# Substitutions in a minibinder against a JAB domain-containing protein

The target was a JAB domain-containing protein: MPQLREYLTPGEERVGFILRSGEIVEVKNVCEKPEEGFEVSGDDLLKHLPEIVGTWHTHPSGSSNLSMEDMAGFLNWPDWEHFIVGQDGVTRYVVSEGDLLVA

The starting minibinder was: RLSPRLQIFIGEFLRIRNSNLSPSEKRRDIRKLIPEIREYIREDGDDEEQLERLIEIFEEYMAQL

Structure prediction before any mutation:
């Protein structure tokens, strides 16, 4: 997903979904500290739910490496693929048997 | 913000959607979730409107299988 690199902008983490069509959808980051994390509203998730096959979010000041908070979040959604966009590029994570793997 | 019970039902939906089950088996299993959601709605929670919307999403999905 190299087109995700364009979402890496300074300051706040940006977040969204990958739909089954391949469409990239950005949603509002509703986190209280959007420079340090991301959160998606239930309404935005429900709006896209049947079509969602993955998530993406950006690390504006860091790498595409997995944080502890990212790990906990991704493990809650094992049926989606998860993309992190960092200064080093885009990394894809999948959940397999309760573990996160770089795919 | 997602409630824990909304997250549980969404998780069950995604597992069924991504499974190797036939369309009729997927419809059967998703349909079983609806009475469980309705029971939580009767228990009065802050997420009632989102749970009702989730039922509509499930019904629409089942109709398209």
């Amino acid at each position: 997903m190299p087109q995700l690199r364009e979402y890496l902008t300074p300051g706040e983490e940006r977040v969204g979904f990958i739909l089954r069509s391949g469409e990239i959808v950005e949603v509002k980051n509703v986190c209280e500290k959007p420079e340090e994390g991301f959160e998606v509203s239930g309404d935005d998730l429900l709006k896209h739910l049947p079509e969602i096959v993955g998530t993406w979010h950006t690390h504006p000041s860091g790498s595409s490496n997995l944080s502890m908070e990212d790990m906990a979040g991704f493990l809650n959604w094992p049926d989606w693929e998860h993309f992190i966009v960092g200064q080093d590029g885009v990394t894809r994570y999948v959940v397999s048997e309760g573990d996160l793997l770089v795919a | 913000r997602l409630s824990p019970r909304l997250q549980i039902f969404i998780g069950e939906f995604l597992r069924i959607r991504n499974s190797n089950l036939s369309p009729s088996e997927k419809r059967r299993d998703i349909r079983k979730l609806i009475p469980e959601i309705r029971e939580y709605i009767r228990e009065d929670g802050d997420d009632e409107e989102q749970l009702e919307r989730l039922i509509e999403i499930f019904e629409e999905y089942m109709a398209q299988l």

All structures were generated by a model and all effects on binding were predicted from them, so neither was measured.

## Ile57 to Phe

Ile57, in the binder's third helix, rested against target Leu46 and Pro50. With Phe in its place, the variant was predicted to bind far more weakly than the starting design, the initial incumbent. It could not be placed reliably on the target, perhaps because the ring was too bulky.

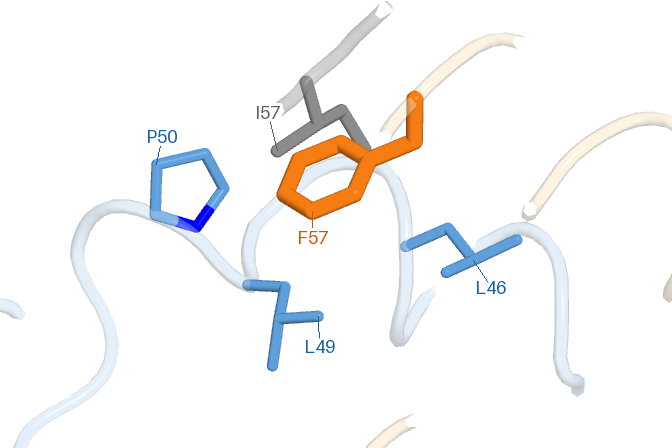
Ile57 to Phe, with the old side chain gray, the new one orange and target Leu46, Leu49 and Pro50 blue. Each close-up shows one of several predicted models, with close polar atoms joined by dashes; only those that persist from model to model count as bonds in the text.

## Ile10 to Leu

Leu replaced Ile10, which lay against target Leu49 and Trp77 from the binder's first helix. The modelled interface deteriorated sharply. No dependable binding arrangement emerged; since the residues are isomers, shape probably mattered beyond hydrophobicity.

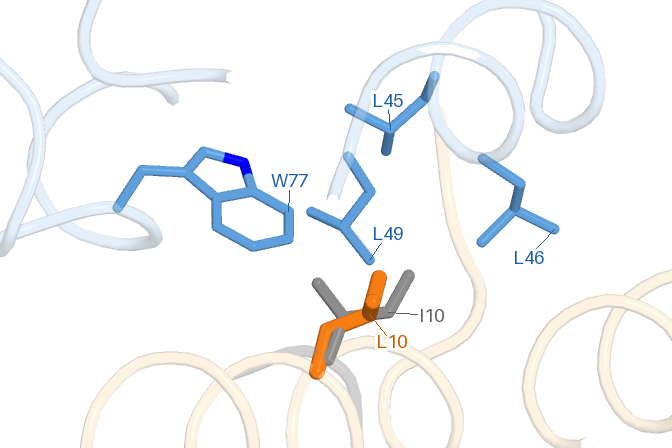
Ile10 to Leu beside target Leu45, Leu46, Leu49 and Trp77.

## Leu6 to Phe and Leu54 to Phe

Binder Leu6 and Leu54 both became Phe; each had grazed target Leu46, and the latter also Leu49. The pair was predicted to be strongly deleterious. The binder's placement became uncertain, possibly through crowding, although neither ring could be blamed individually.

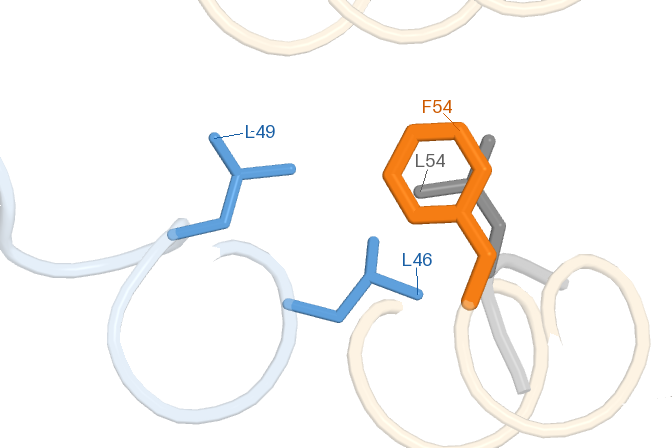
Leu54 to Phe near target Leu46 and Leu49.

## Ile57 to Tyr

Binder Ile57, in contact with target Leu46 and Pro50, next became Tyr. By the model, this variant was much less likely to bind. Tyr57 met target Leu49 and Pro50 but not Leu46, while binder Phe13, Leu14 and Arg17 lost contacts, suggesting that the ring displaced the first helix.

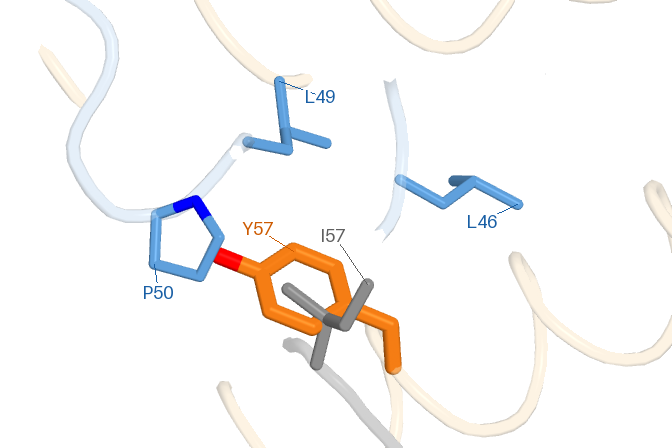
Ile57 to Tyr with target Leu46, Leu49 and Pro50.

## Gln7 to Glu

Gln7, a first-helix residue lying against target Trp77, was exchanged for Glu. Weaker binding was predicted. Glu7 kept that contact, but binder Phe13 left target Leu49 and binder Arg17 approached the similarly charged target Arg20. A carboxylate may be costlier than an amide to shield from water beside tryptophan.

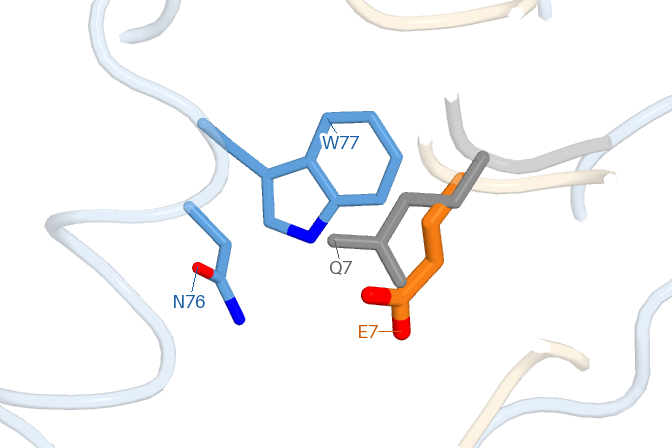
Gln7 to Glu beside target Asn76 and Trp77.

## Asp44 to Ser

Ser replaced Asp44, which sat in the binder's second helix without lasting target contact. The substitution was predicted to be neutral and was not retained. Ser44 likewise stayed clear of the target, probably explaining the tolerance.

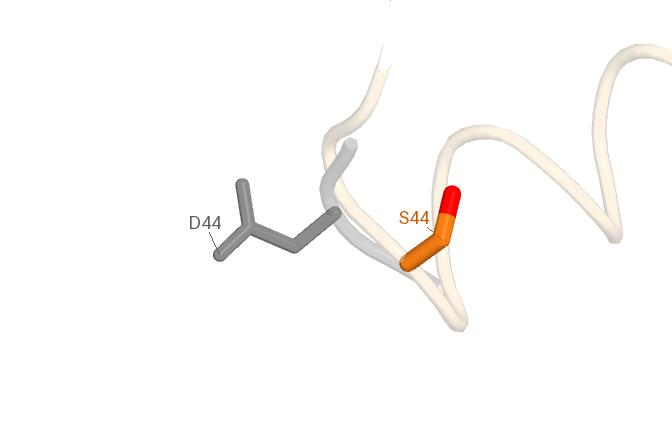
Asp44 to Ser, with no target residue near enough to draw.

## Ile57 to Ser

Binder Ile57 was shortened to Ser where it adjoined target Leu46 and Pro50. The modelled interface deteriorated greatly. Ser57 still touched Pro50 and hydrogen-bonded to the Leu46 backbone, and binder Arg53 gained a salt bridge with target Asp43. These polar gains apparently could not replace a fitted aliphatic side chain.

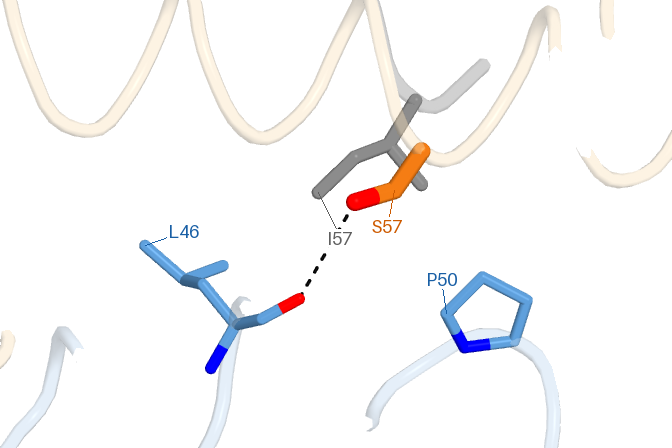
Ile57 to Ser next to target Leu46 and Pro50.

## Arg53 to Lys

Arg53, which leaned on target Leu46 from the binder's third helix, became Lys. Predicted binding was essentially unchanged, and the incumbent stood. Lys53 made the same contact, presumably because both residues offer an aliphatic stem beneath a positive tip.

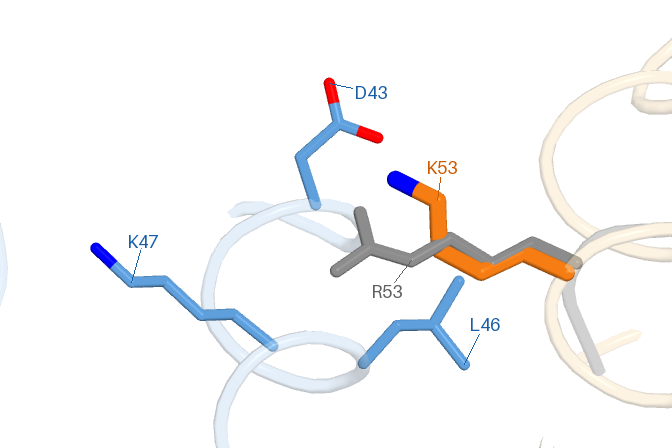
Arg53 to Lys near target Asp43, Leu46 and Lys47.

## Gly11 to Asp

Asp was introduced at binder Gly11, a first-helix position that skimmed target Trp77 and Asp79. The variant was predicted to bind much more weakly. Asp11 only brushed these residues and target Asn76, while binder Phe13 lost target Leu49. Repulsion from Asp79, or too little room, may have been responsible.

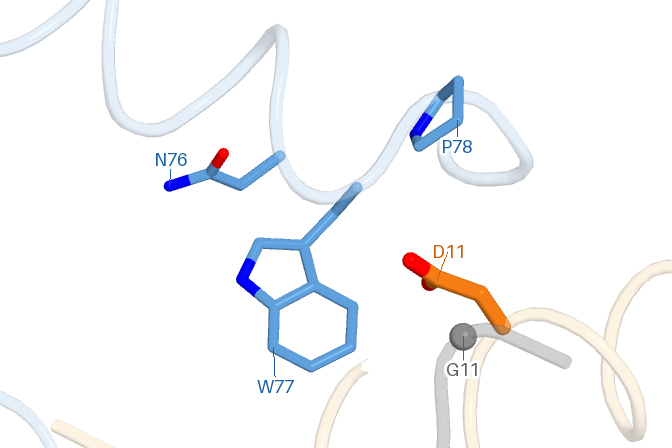
Gly11 to Asp alongside target Asn76, Trp77 and Pro78.

## Arg17 to Met and Leu54 to Val

Met replaced binder Arg17, which hydrogen-bonded from the first helix to the backbone of target Pro50 and Ile52, and Val replaced Leu54, which grazed target Leu46 and Leu49. The model made binding far less likely. Without a reliable placement, contacts could not explain the result or separate the substitutions.

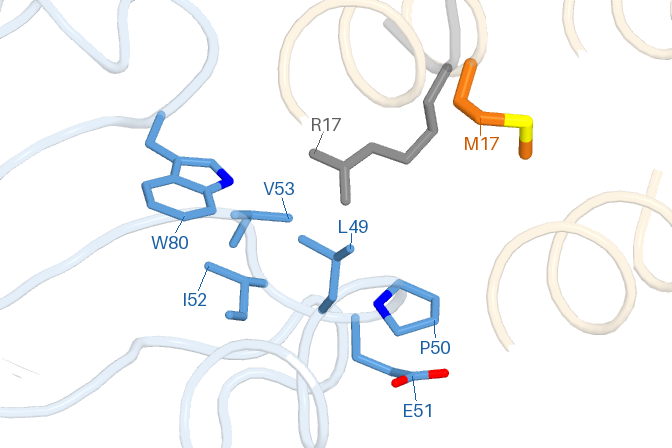
Arg17 to Met, superimposed on the incumbent's pose, near target Pro50, Ile52 and Trp80.

## Leu2 to Ile and Leu14 to Val

Binder Leu2, a loop residue against target Gly42 and Trp77, became Ile, while first-helix Leu14, against target Trp77, Asp79 and Trp80, became Val. This variant was predicted to bind more tightly and became the incumbent. Ile2 contacted target Gly42 and Leu45, and Val14 kept Asp79 and Trp80. Binder Arg15 also reached Asp79, and binder Arg17 added a hydrogen bond to the target's Leu49 backbone. The new hydrophobic contact with Leu45 may have helped, but neither substitution was tested alone.

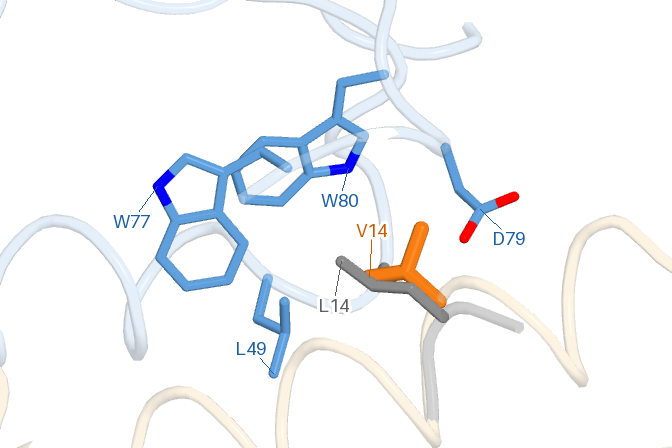
Leu14 to Val among target Leu49, Trp77, Asp79 and Trp80.

## Arg15 to Phe and Asn18 to His

Binder Arg15, which touched target Asp79, became Phe, and Asn18, which hydrogen-bonded to that aspartate's backbone, became His. Together they were predicted to be highly deleterious. His18 touched Asp79 without the hydrogen bond and Phe15 scarcely reached it. Losing that bond, or the positive charge near an acidic residue, may have contributed.

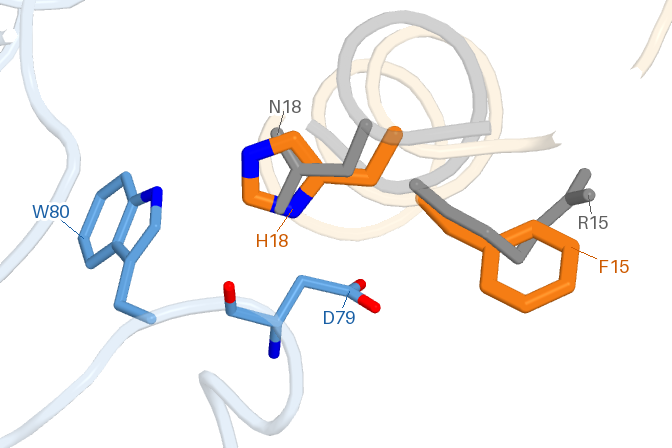
Arg15 to Phe and Asn18 to His beside target Asp79 and Trp80.

## Arg17 to Phe

Phe replaced binder Arg17, then hydrogen-bonded to the backbone of target Leu49, Pro50 and Ile52. The modelled interface was about as favorable as before, and Arg was kept. Phe17 lay against target Arg20 and Pro50, so packing, with relief from neighboring positive charges, may have offset the lost bonds.

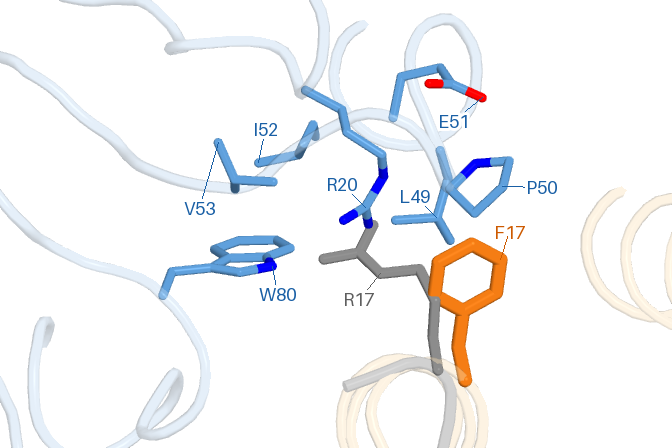
Arg17 to Phe with target Arg20, Leu49, Pro50 and Ile52.

## Gln50 to His

Gln50, in the binder's third helix, hydrogen-bonded to target Asp43 and touched Leu46 before becoming His. The modelled interface improved, and the substitution was carried forward. His50 preserved both interactions and also covered target Gly42, which binder Ile2 relinquished. A flat ring that can hydrogen-bond plausibly suited the helix surface left exposed by glycine.

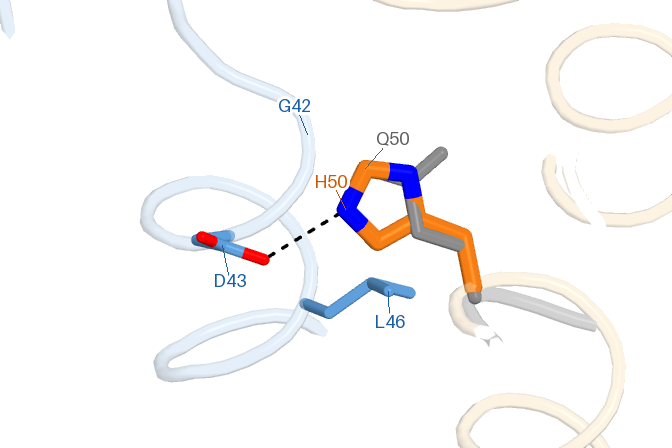
Gln50 to His facing target Gly42, Asp43 and Leu46.

## Val14 to Trp and Leu54 to Ala

Binder Val14, against target Asp79 and Trp80, grew to Trp, while Leu54, marginally touching target Leu46 and Leu49, shrank to Ala. Much weaker binding was predicted. Trp14 additionally reached target Leu49 and Ile52, but binder Phe13 lost target Leu49 and Pro50. The indole may have displaced its neighbor, or Ala54 may have left a cavity.

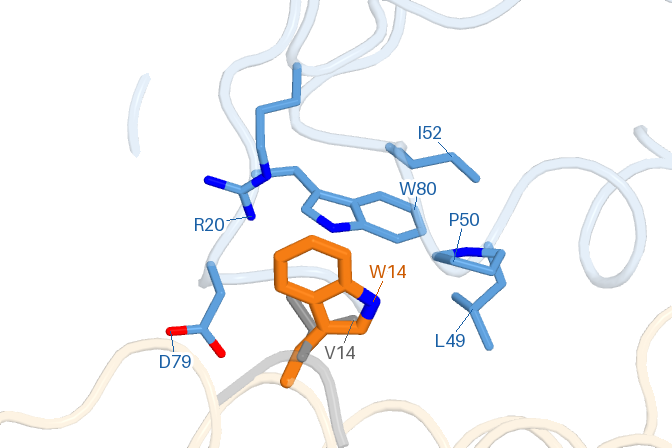
Val14 to Trp amid target Leu49, Ile52, Asp79 and Trp80.

## Arg15 to Thr and Arg17 to Pro

Thr replaced binder Arg15, by then only skimming target Asp79, and Pro replaced Arg17, bonded to the target backbone at Leu49, Pro50 and Ile52. The modelled interface deteriorated severely. Both new residues made only glancing contacts, and binder Asn18 switched its hydrogen bond from target Asp79 to Arg20. Proline may have distorted the helix, although its effect was not isolated.

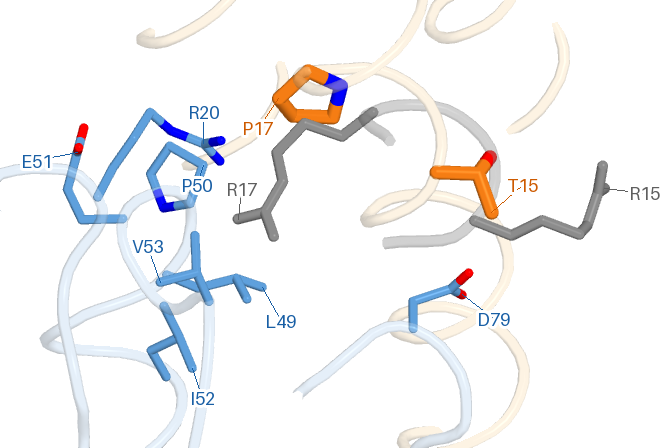
Arg15 to Thr and Arg17 to Pro near target Arg20, Pro50 and Asp79.

## Gln7 to Asn

Binder Gln7, now lying along target Asn76 and Trp77, was shortened to Asn. Binding became much less likely, by the model. Asn7 hydrogen-bonded to Trp77, but binder Ile10 lost its contact with that ring. Taken with the Glu variant, this suggested that both the length and the neutrality of Gln mattered.

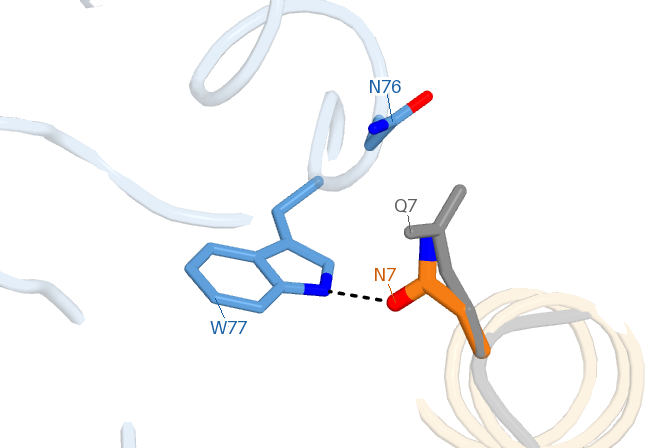
Gln7 to Asn next to target Asn76 and Trp77.

## Val14 to Leu and Arg17 to Gln

Binder Val14, touching target Asp79 and Trp80, reverted to Leu, and Arg17, bonded to the backbone of target Leu49, Pro50 and Ile52, became Gln. The combination was predicted to be beneficial and gave a new incumbent. Leu14 regained target Trp77, while Gln17 kept only the bond to Pro50. Binder Tyr61 took over from Ile57 against that proline, and binder Asn18 lost its bond to Asp79. Fuller packing, removal of a positive charge near target Arg20, or both could account for the gain.

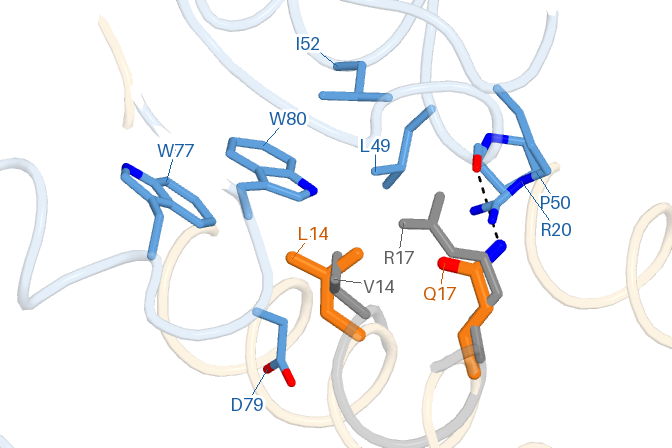
Val14 to Leu and Arg17 to Gln with target Arg20, Pro50, Trp77 and Trp80.

## Arg1 to Phe and Leu54 to Lys

Binder Arg1, a loop residue salt-bridged to target Glu39, became Phe, and Leu54, now settled against target Leu46, became Lys. The variant was predicted to bind far more weakly. Phe1 hardly reached Glu39, and Lys54 formed a salt bridge with target Asp43 as binder His50 lost target Gly42 and Asp43. The new ion pair apparently did not repay these losses, though either substitution could have dominated.

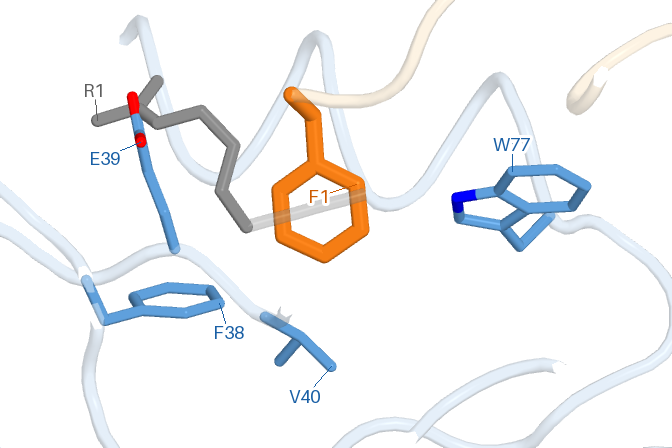
Arg1 to Phe, with the incumbent superimposed on the new pose, near target Phe38, Glu39, Val40 and Trp77.

## The final design and the target's preferences

The best design combined Leu2 to Ile, Arg17 to Gln and Gln50 to His, and had a confidently modelled interface. It was predicted to bind far more tightly than the starting design.

Its sequence was: RISPRLQIFIGEFLRIQNSNLSPSEKRRDIRKLIPEIREYIREDGDDEEHLERLIEIFEEYMAQL

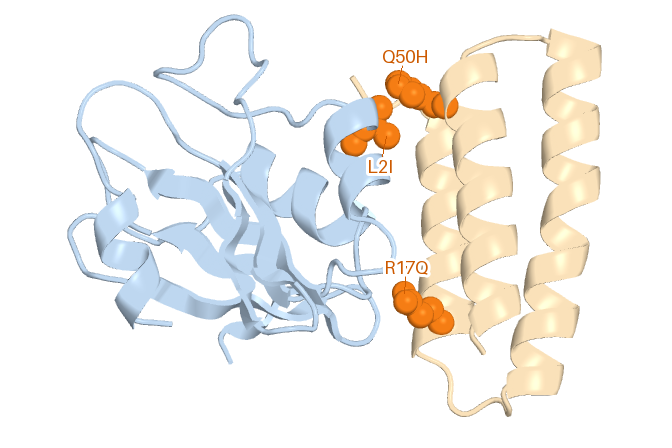
The final complex, with the target pale blue, the binder pale orange and side chains differing from the start as orange spheres.

The predictions favored a closely fitted hydrophobic face over target Leu45, Leu46, Leu49, Pro50, Trp77 and Trp80. The binder supplied it through aliphatic Ile2, Leu6, Ile10, Leu14, Leu54 and Ile57, with aromatic Phe13 and Tyr61 at the proline. Around this face, the favored design placed Arg1 at target Glu39, Gln7 along target Trp77, Gln17 at the backbone of target Pro50, and His50 across target Gly42, Asp43 and Leu46. Only His50 was predicted to be beneficial as a single substitution. Binder position 53 accepted Arg or Lys, and position 17 also tolerated Arg or Phe.

The predictions disfavored aromatic or small polar residues at binder position 57, Leu at 10, a shorter or acidic residue at 7, and Asp at 11. Replacing binder Arg1, Arg15, Asn18 or Leu54, or introducing Trp14 or Pro17, was also disfavored, though only ever tested in pairs. New hydrogen bonds and salt bridges generally did not compensate in the model for disturbed hydrophobic packing.